A helical minibinder against an ArsR family regulator

The target is an ArsR family transcriptional regulator from Actinomycetes: MSTSGDVTSGTTAGRSYMRPVEMPEPSPDAELDRLFHALSDATRRAMVERLAQGAASVSALAAPFPMSMPAVVQHLAVLERAGVVASQKVGRVRTYRLTPDGTLTARTWLDRHRLHAERALDRLSQHGHRD

The starting binder has 82 residues: SKREKIEAFRKRGEAAKNSPKARDYARERLREAEEQAKASKHPRVFQRYIDQVRNLLKKIKSKELLEILIDILLAIMIIILQ

Predicted structure:
Amino acid sequence: MSTSGDVTSGTTAGRSYMRPVEMPEPSPDAELDRLFHALSDATRRAMVERLAQGAASVSALAAPFPMSMPAVVQHLAVLERAGVVASQKVGRVRTYRLTPDGTLTARTWLDRHRLHAERALDRLSQHGHRD
Amino acid sequence: SKREKIEAFRKRGEAAKNSPKARDYARERLREAEEQAKASKHPRVFQRYIDQVRNLLKKIKSKELLEILIDILLAIMIIILQ
């Protein structure tokens, strides 16, 4: 029995499937960690609720929050890295919106990872390849 | 099959997001996820994610955040079943 716990334990002694290979970005655990971090803050949750009513510029988003503009921008960057919001620059104005049907839906997540799982199954089903 | 089970969860999750009982659906799915996590390859990892969903469910009050949380929970279920 090995722990696969590179997410929950930083053990370097055991054989964890995450320890032998460092995958940069496609890990489902990394996506979930970013999502939970993004939504753990009450201010960021309020920003998400505001964007659910419609897209907004950074200055419009900042108006109801008692914080500096750089702090607002940092919160939005966290949400954007997690895939919860997206931005587009139009002229000199950056506008944010919720990611519609983004990476959070179970179907989209399954579709992104299905080819990897199917390719692994195909390799296992080739009889003589591993003998 | 695991794919049929995942598809059934997805369909129920989309229907629940439009229901006034979406919070009850999320609570029921949390219980199911906890059972599956205990039987999984990585029960401590999945329990941590389940605890994080439970904590967020207590903190959110809006329909929009609840829908996002249900999507996160369904993604966790898909990962557990793989």

The site is mostly helical, with a hydrophobic patch at target L32, L35, F36 and L39. Binder helix 3 meets it with Y49, Q52, V53 and L56, and helix 4 with I72 and I76. Near the start of helix 4, binder L65 lies against target R45, V48 and E49. Near its end, binder I78 meets target A106, W109 and L110.

All structures and outcomes here are computed predictions, and none has been measured. Mutations are always in the binder, and each mutant is built from and compared with the working design, the best so far.

K59R, applied to the starting binder, yields about the same predicted affinity. The lysine rests against target R45, and so does the arginine, with its positive charge close to that of R45. Exchanging one long cationic side chain for another apparently changes little, and the working design keeps K59.

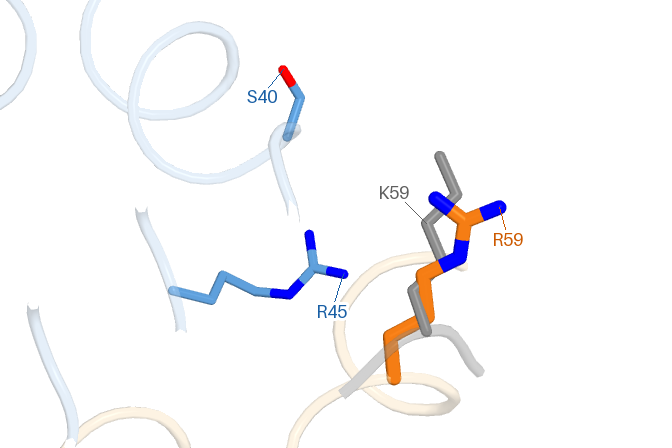
Binder K59R beside target S40 and R45, with the old side chain gray, the new one orange and target residues blue. Only one of the repeated predictions is pictured each time, with dashes for its possible hydrogen bonds; the discussion ignores those that don't recur across predictions.

With Y49L, affinity is expected to decrease. The tyrosine lies against target D29, L32 and F36, and hydrogen bonds to D33 and the backbone of D29. Leucine still reaches L32 and F36 but has no hydroxyl to make those bonds. The binder shifts, and its I76 leaves target F36. The polar tip of the tyrosine probably helps position helix 3, and Y49 stays.

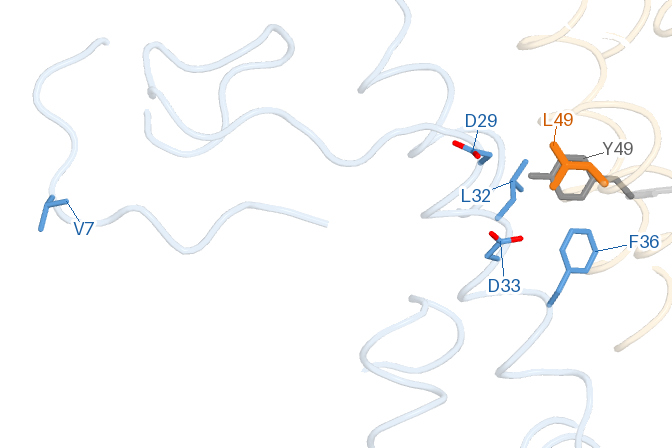
Y49L with target D29, L32, D33 and F36.

The binder is changed by L65P+D71N, and a large predicted impairment follows. Binder L65 had contacted target R45, V48 and E49, and binder D71 target L104 and T105. The mutant cannot be placed reliably, so its contacts are unknown. Proline lacks a backbone NH and could distort helix 4, but its effect cannot be separated from that of D71N. Neither is kept.

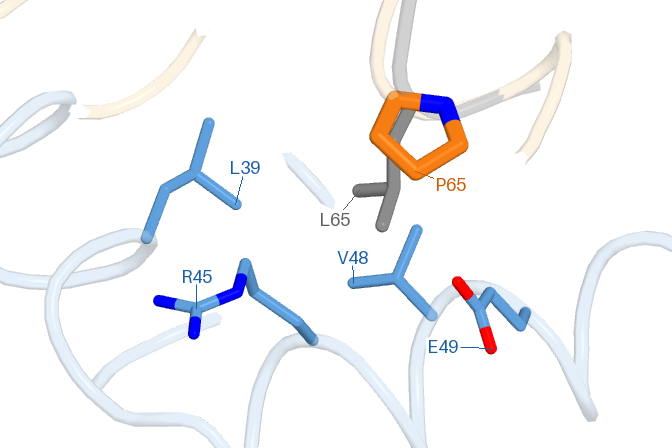
L65P laid onto the earlier pose, with target L39, R45, V48 and E49.

With Y49M+E64M, the modelled grip on the target is far worse. Methionine at 49 retains only target L32, giving up F36 and the hydrogen bonds. At 64, where glutamate touched target A52, methionine also reaches V48 and E49, and the binder changes position. The losses at 49 echo Y49L, though either mutation may contribute. Both are dropped.

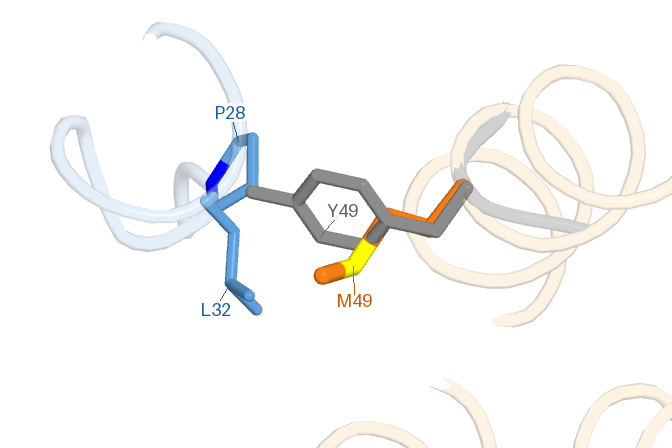
Y49M near target P28 and L32, with the old binder laid onto the new pose.

Next is L56W, and predicted binding drops sharply. The leucine fits against target F36 and L39. No dependable bound structure emerges for the tryptophan mutant, so I can only infer that an indole is too bulky here. L56 stays.

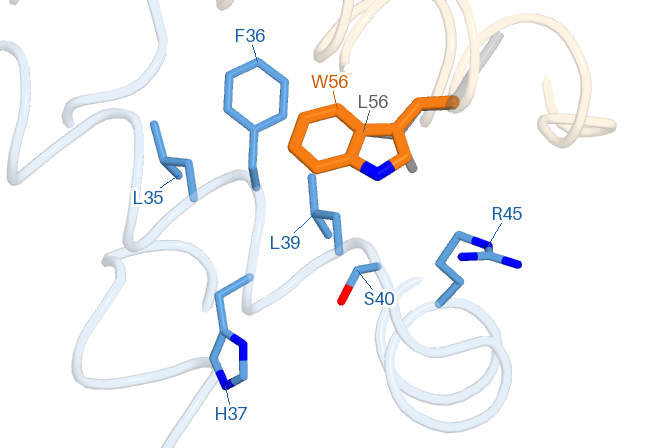
L56W laid onto the earlier pose, with target L35, F36, L39 and R45.

Y49L+I78T yields a much looser binder in the model. Position 49 again loses its hydrogen bonds. Binder I78 had touched target A106, W109 and L110, whereas the smaller, more polar threonine reaches only L110. Since Y49L alone costs less, the threonine probably adds damage by giving up hydrophobic surface. The pair is discarded.

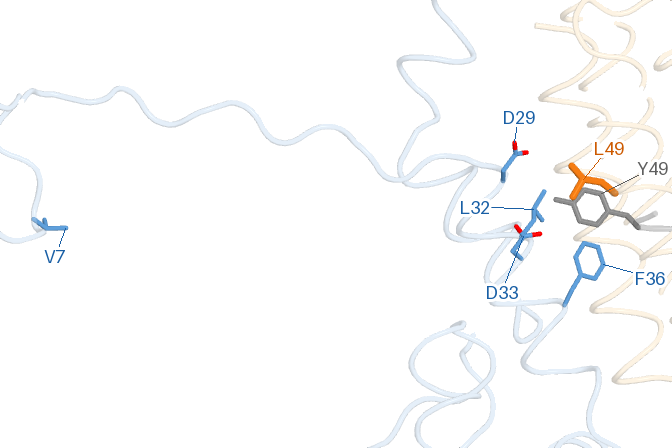
Y49L in the double mutant, with target D29, L32, D33 and F36.

With R10W+Q82M, affinity is expected to increase. Binder R10, on helix 1, had its charge close to target R107. Tryptophan keeps that contact without the repulsion and adds target L110. At the binder's C terminus, glutamine only grazed target W109 and L110, while methionine settles against W109, H116 and A117. The binder shifts, so that its L81 meets target L124 and makes a backbone hydrogen bond to target R123. Both mutations plausibly bury more nonpolar surface, but neither can be credited alone. This mutant becomes the working design.

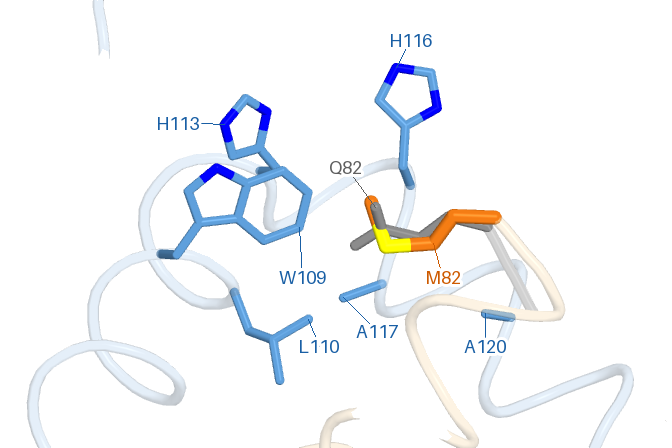
Q82M near target W109, L110, H116 and A117, with the old binder laid onto the new pose.

The new working design is changed by E64L, and predicted binding is impaired. Glutamate rested on target A52, but leucine only brushes target V48, A52 and L98. The binder moves, gaining a salt bridge from its E14 to target R107 while bringing its K17 near that same arginine. Binder L81 loses target R123 and L124, and binder M82 loses target H116. Those distant losses may explain the cost, and E64 stays.

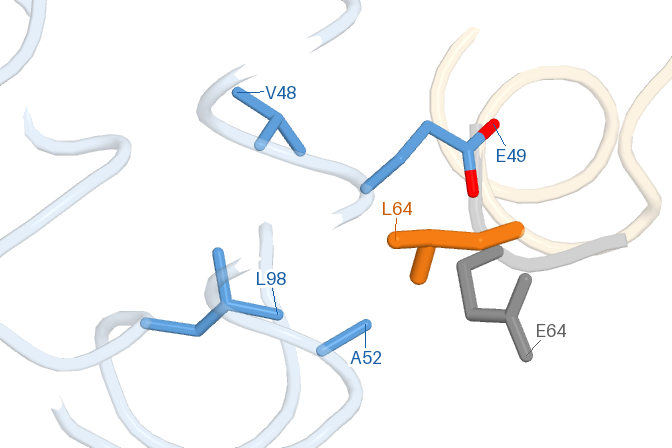
E64L with target V48, E49, A52 and L98.

With I76L, the binder is predicted to grip the target better. Isoleucine contacted target L32 and F36, whereas leucine hardly reaches L32, although binder I79 now picks up that residue. The contacts do not really explain the gain. Leucine is unbranched at the beta carbon and generally suits a helix better, which may help helix 4 settle. I76L joins the working design.

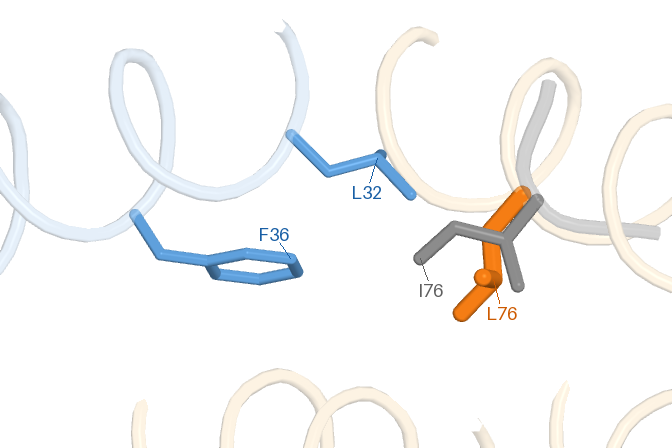
I76L with target L32 and F36.

W10R+Q52R is tried, and computed binding drops. Restoring arginine at 10 gives up target L110 and returns a positive charge to the neighborhood of target R107. At 52, arginine lies on target F36 as glutamine did. Binder I78 and I79 gain target W109, while binder R3 loses target R114. The result fits a useful role for W10, but Q52R may share the cost. Neither mutation is carried forward.

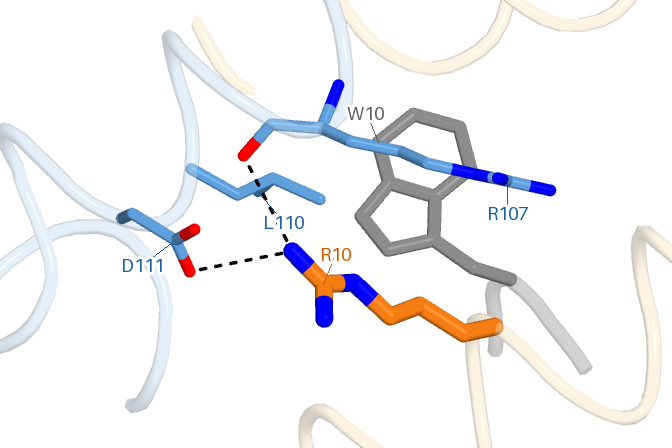
W10R with target R107, L110 and D111.

I78T, applied alone, yields a far looser predicted binder. In the working design the isoleucine sits among target L110, A117 and L121. Threonine loses these and merely skims target W109. This isolates the mutation and suggests that a short, hydroxyl-bearing side chain is a poor match for so nonpolar a surface. I78 stays.

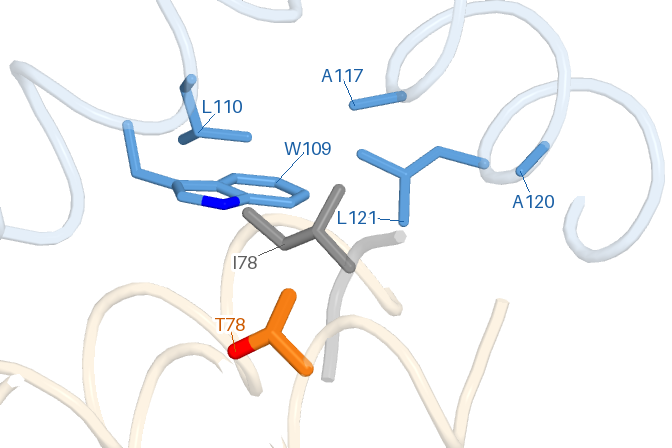
I78T with target W109, L110, A117 and L121.

With R3K+I72F, affinity is expected to fall. Binder R3 lay against target R114 despite their like charges, and lysine scarcely reaches it. Phenylalanine at 72 keeps target L35 but trades F36 for T103 and A106. Hydrogen bonds also disappear from binder Y49 to the target D29 backbone and from binder S62 to target E49. The larger ring may unsettle the interface, though the mutations are not separated. Both are dropped.

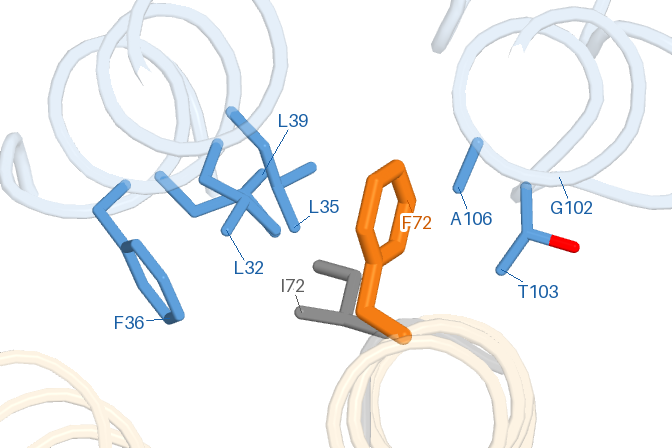
I72F with target L35, F36, T103 and A106.

The binder is changed by Y49L+A75F, and modelled binding weakens. Alanine at 75 made little contact, while phenylalanine reaches target L32, A106, W109 and L110. Leucine at 49 once more forfeits the hydrogen bonds to target D29 and D33. Whatever the new ring contributes, it does not appear to offset that loss, and the working design is unchanged.

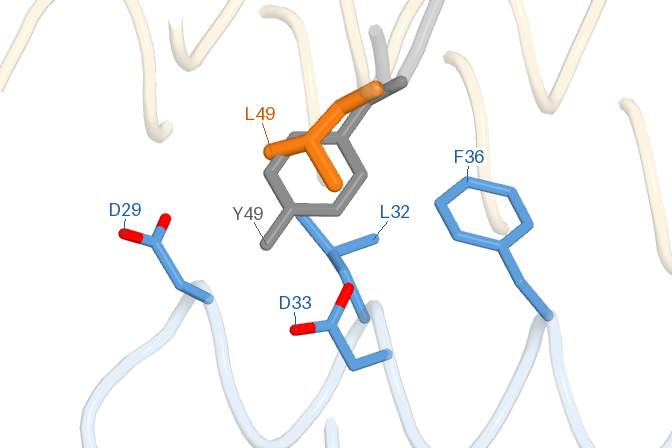
Y49L with target D29, L32, D33 and F36.

With L65I+M82Q, the predicted grip is far worse. Isoleucine at 65 keeps target V48 and E49 but loses R45. Glutamine at 82 only grazes target W109 and H116, where methionine made close contact. The binder shifts, and its S62 loses the hydrogen bond to target E49. Both ends of helix 4 seem to suffer, so the cost cannot be assigned to one. Neither mutation is kept.

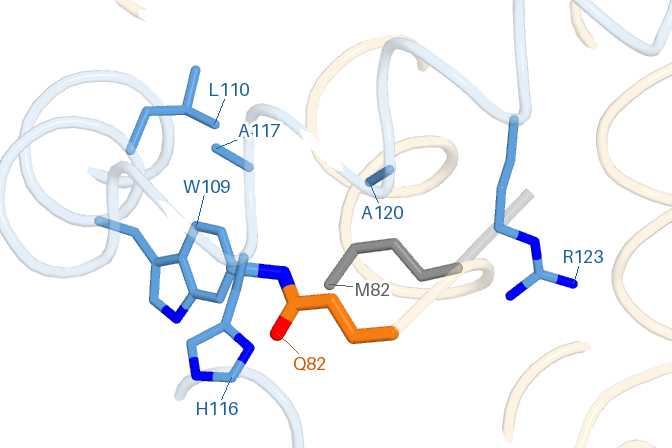
M82Q with target W109, H116 and their neighbors.

L56Y+I79L is tried, and binding drops steeply in the model. Tyrosine at 56 keeps target F36 and L39 and adds a hydrogen bond to the F36 backbone, while binder K59 loses target R45. Leucine at 79 keeps target P28 and L32 and exchanges L110 for W109. These contacts hardly account for so large a drop. Together with L56W, it hints that 56 tolerates aromatic bulk poorly, though I79L may contribute. The pair is discarded.

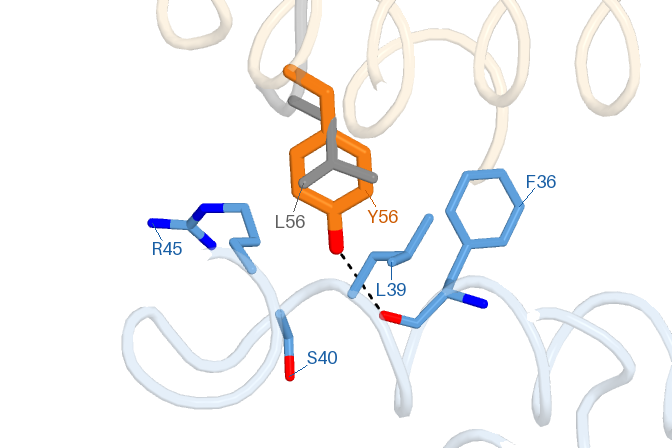
L56Y with target F36, L39, S40 and R45.

L65D+D71H yields a binder predicted to be far looser. Binder L65 lay against target R45, V48 and E49, and binder D71 touched target L104, close to the like charge of D101. There is no reliable placement for the mutant. An aspartate beside target V48 and E49 would plausibly lose packing and add repulsion, but the histidine's share is unknown. Both are dropped.

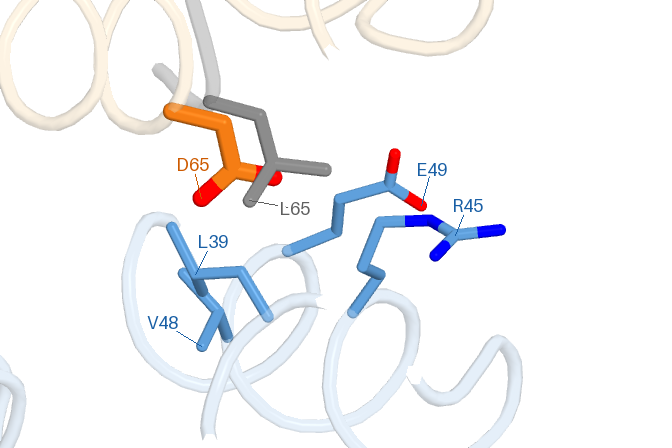
L65D laid onto the earlier pose, with target L39, R45, V48 and E49.

The best design carries R10W+I76L+Q82M. It is predicted to bind far better than the start, with a confidently modelled interface. Its sequence is: SKREKIEAFWKRGEAAKNSPKARDYARERLREAEEQAKASKHPRVFQRYIDQVRNLLKKIKSKELLEILIDILLALMIIILM

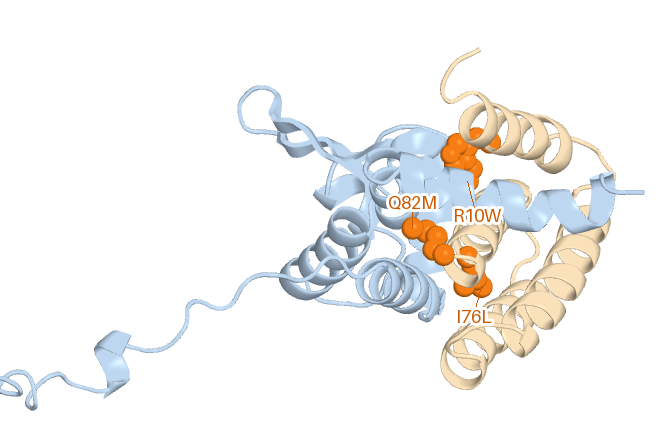
The final complex, with the target pale blue, the binder pale orange and the side chains from R10W, I76L and Q82M as orange spheres.

The predictions favor medium-sized aliphatic side chains across this target's hydrophobic surface: binder L56 and I72 around target F36, binder L65 at target V48, and binder I78 among target L110, A117 and L121. At binder 76, leucine is preferred to isoleucine. Binder 49 does best as tyrosine, which combines ring packing with hydrogen bonds to target D29 and D33. Binder W10 and M82, favored as a pair, extend the interface over target L110, W109 and H116.

The clearest things to avoid are threonine at 78, tryptophan at 56, and leucine at 49 or 64. Proline, aspartate or isoleucine at 65, tyrosine at 56 and phenylalanine at 72 are also suspect, though each appears only in a double mutant. In these models, added hydrophobic bulk helps only where its shape fits and the existing polar contacts survive.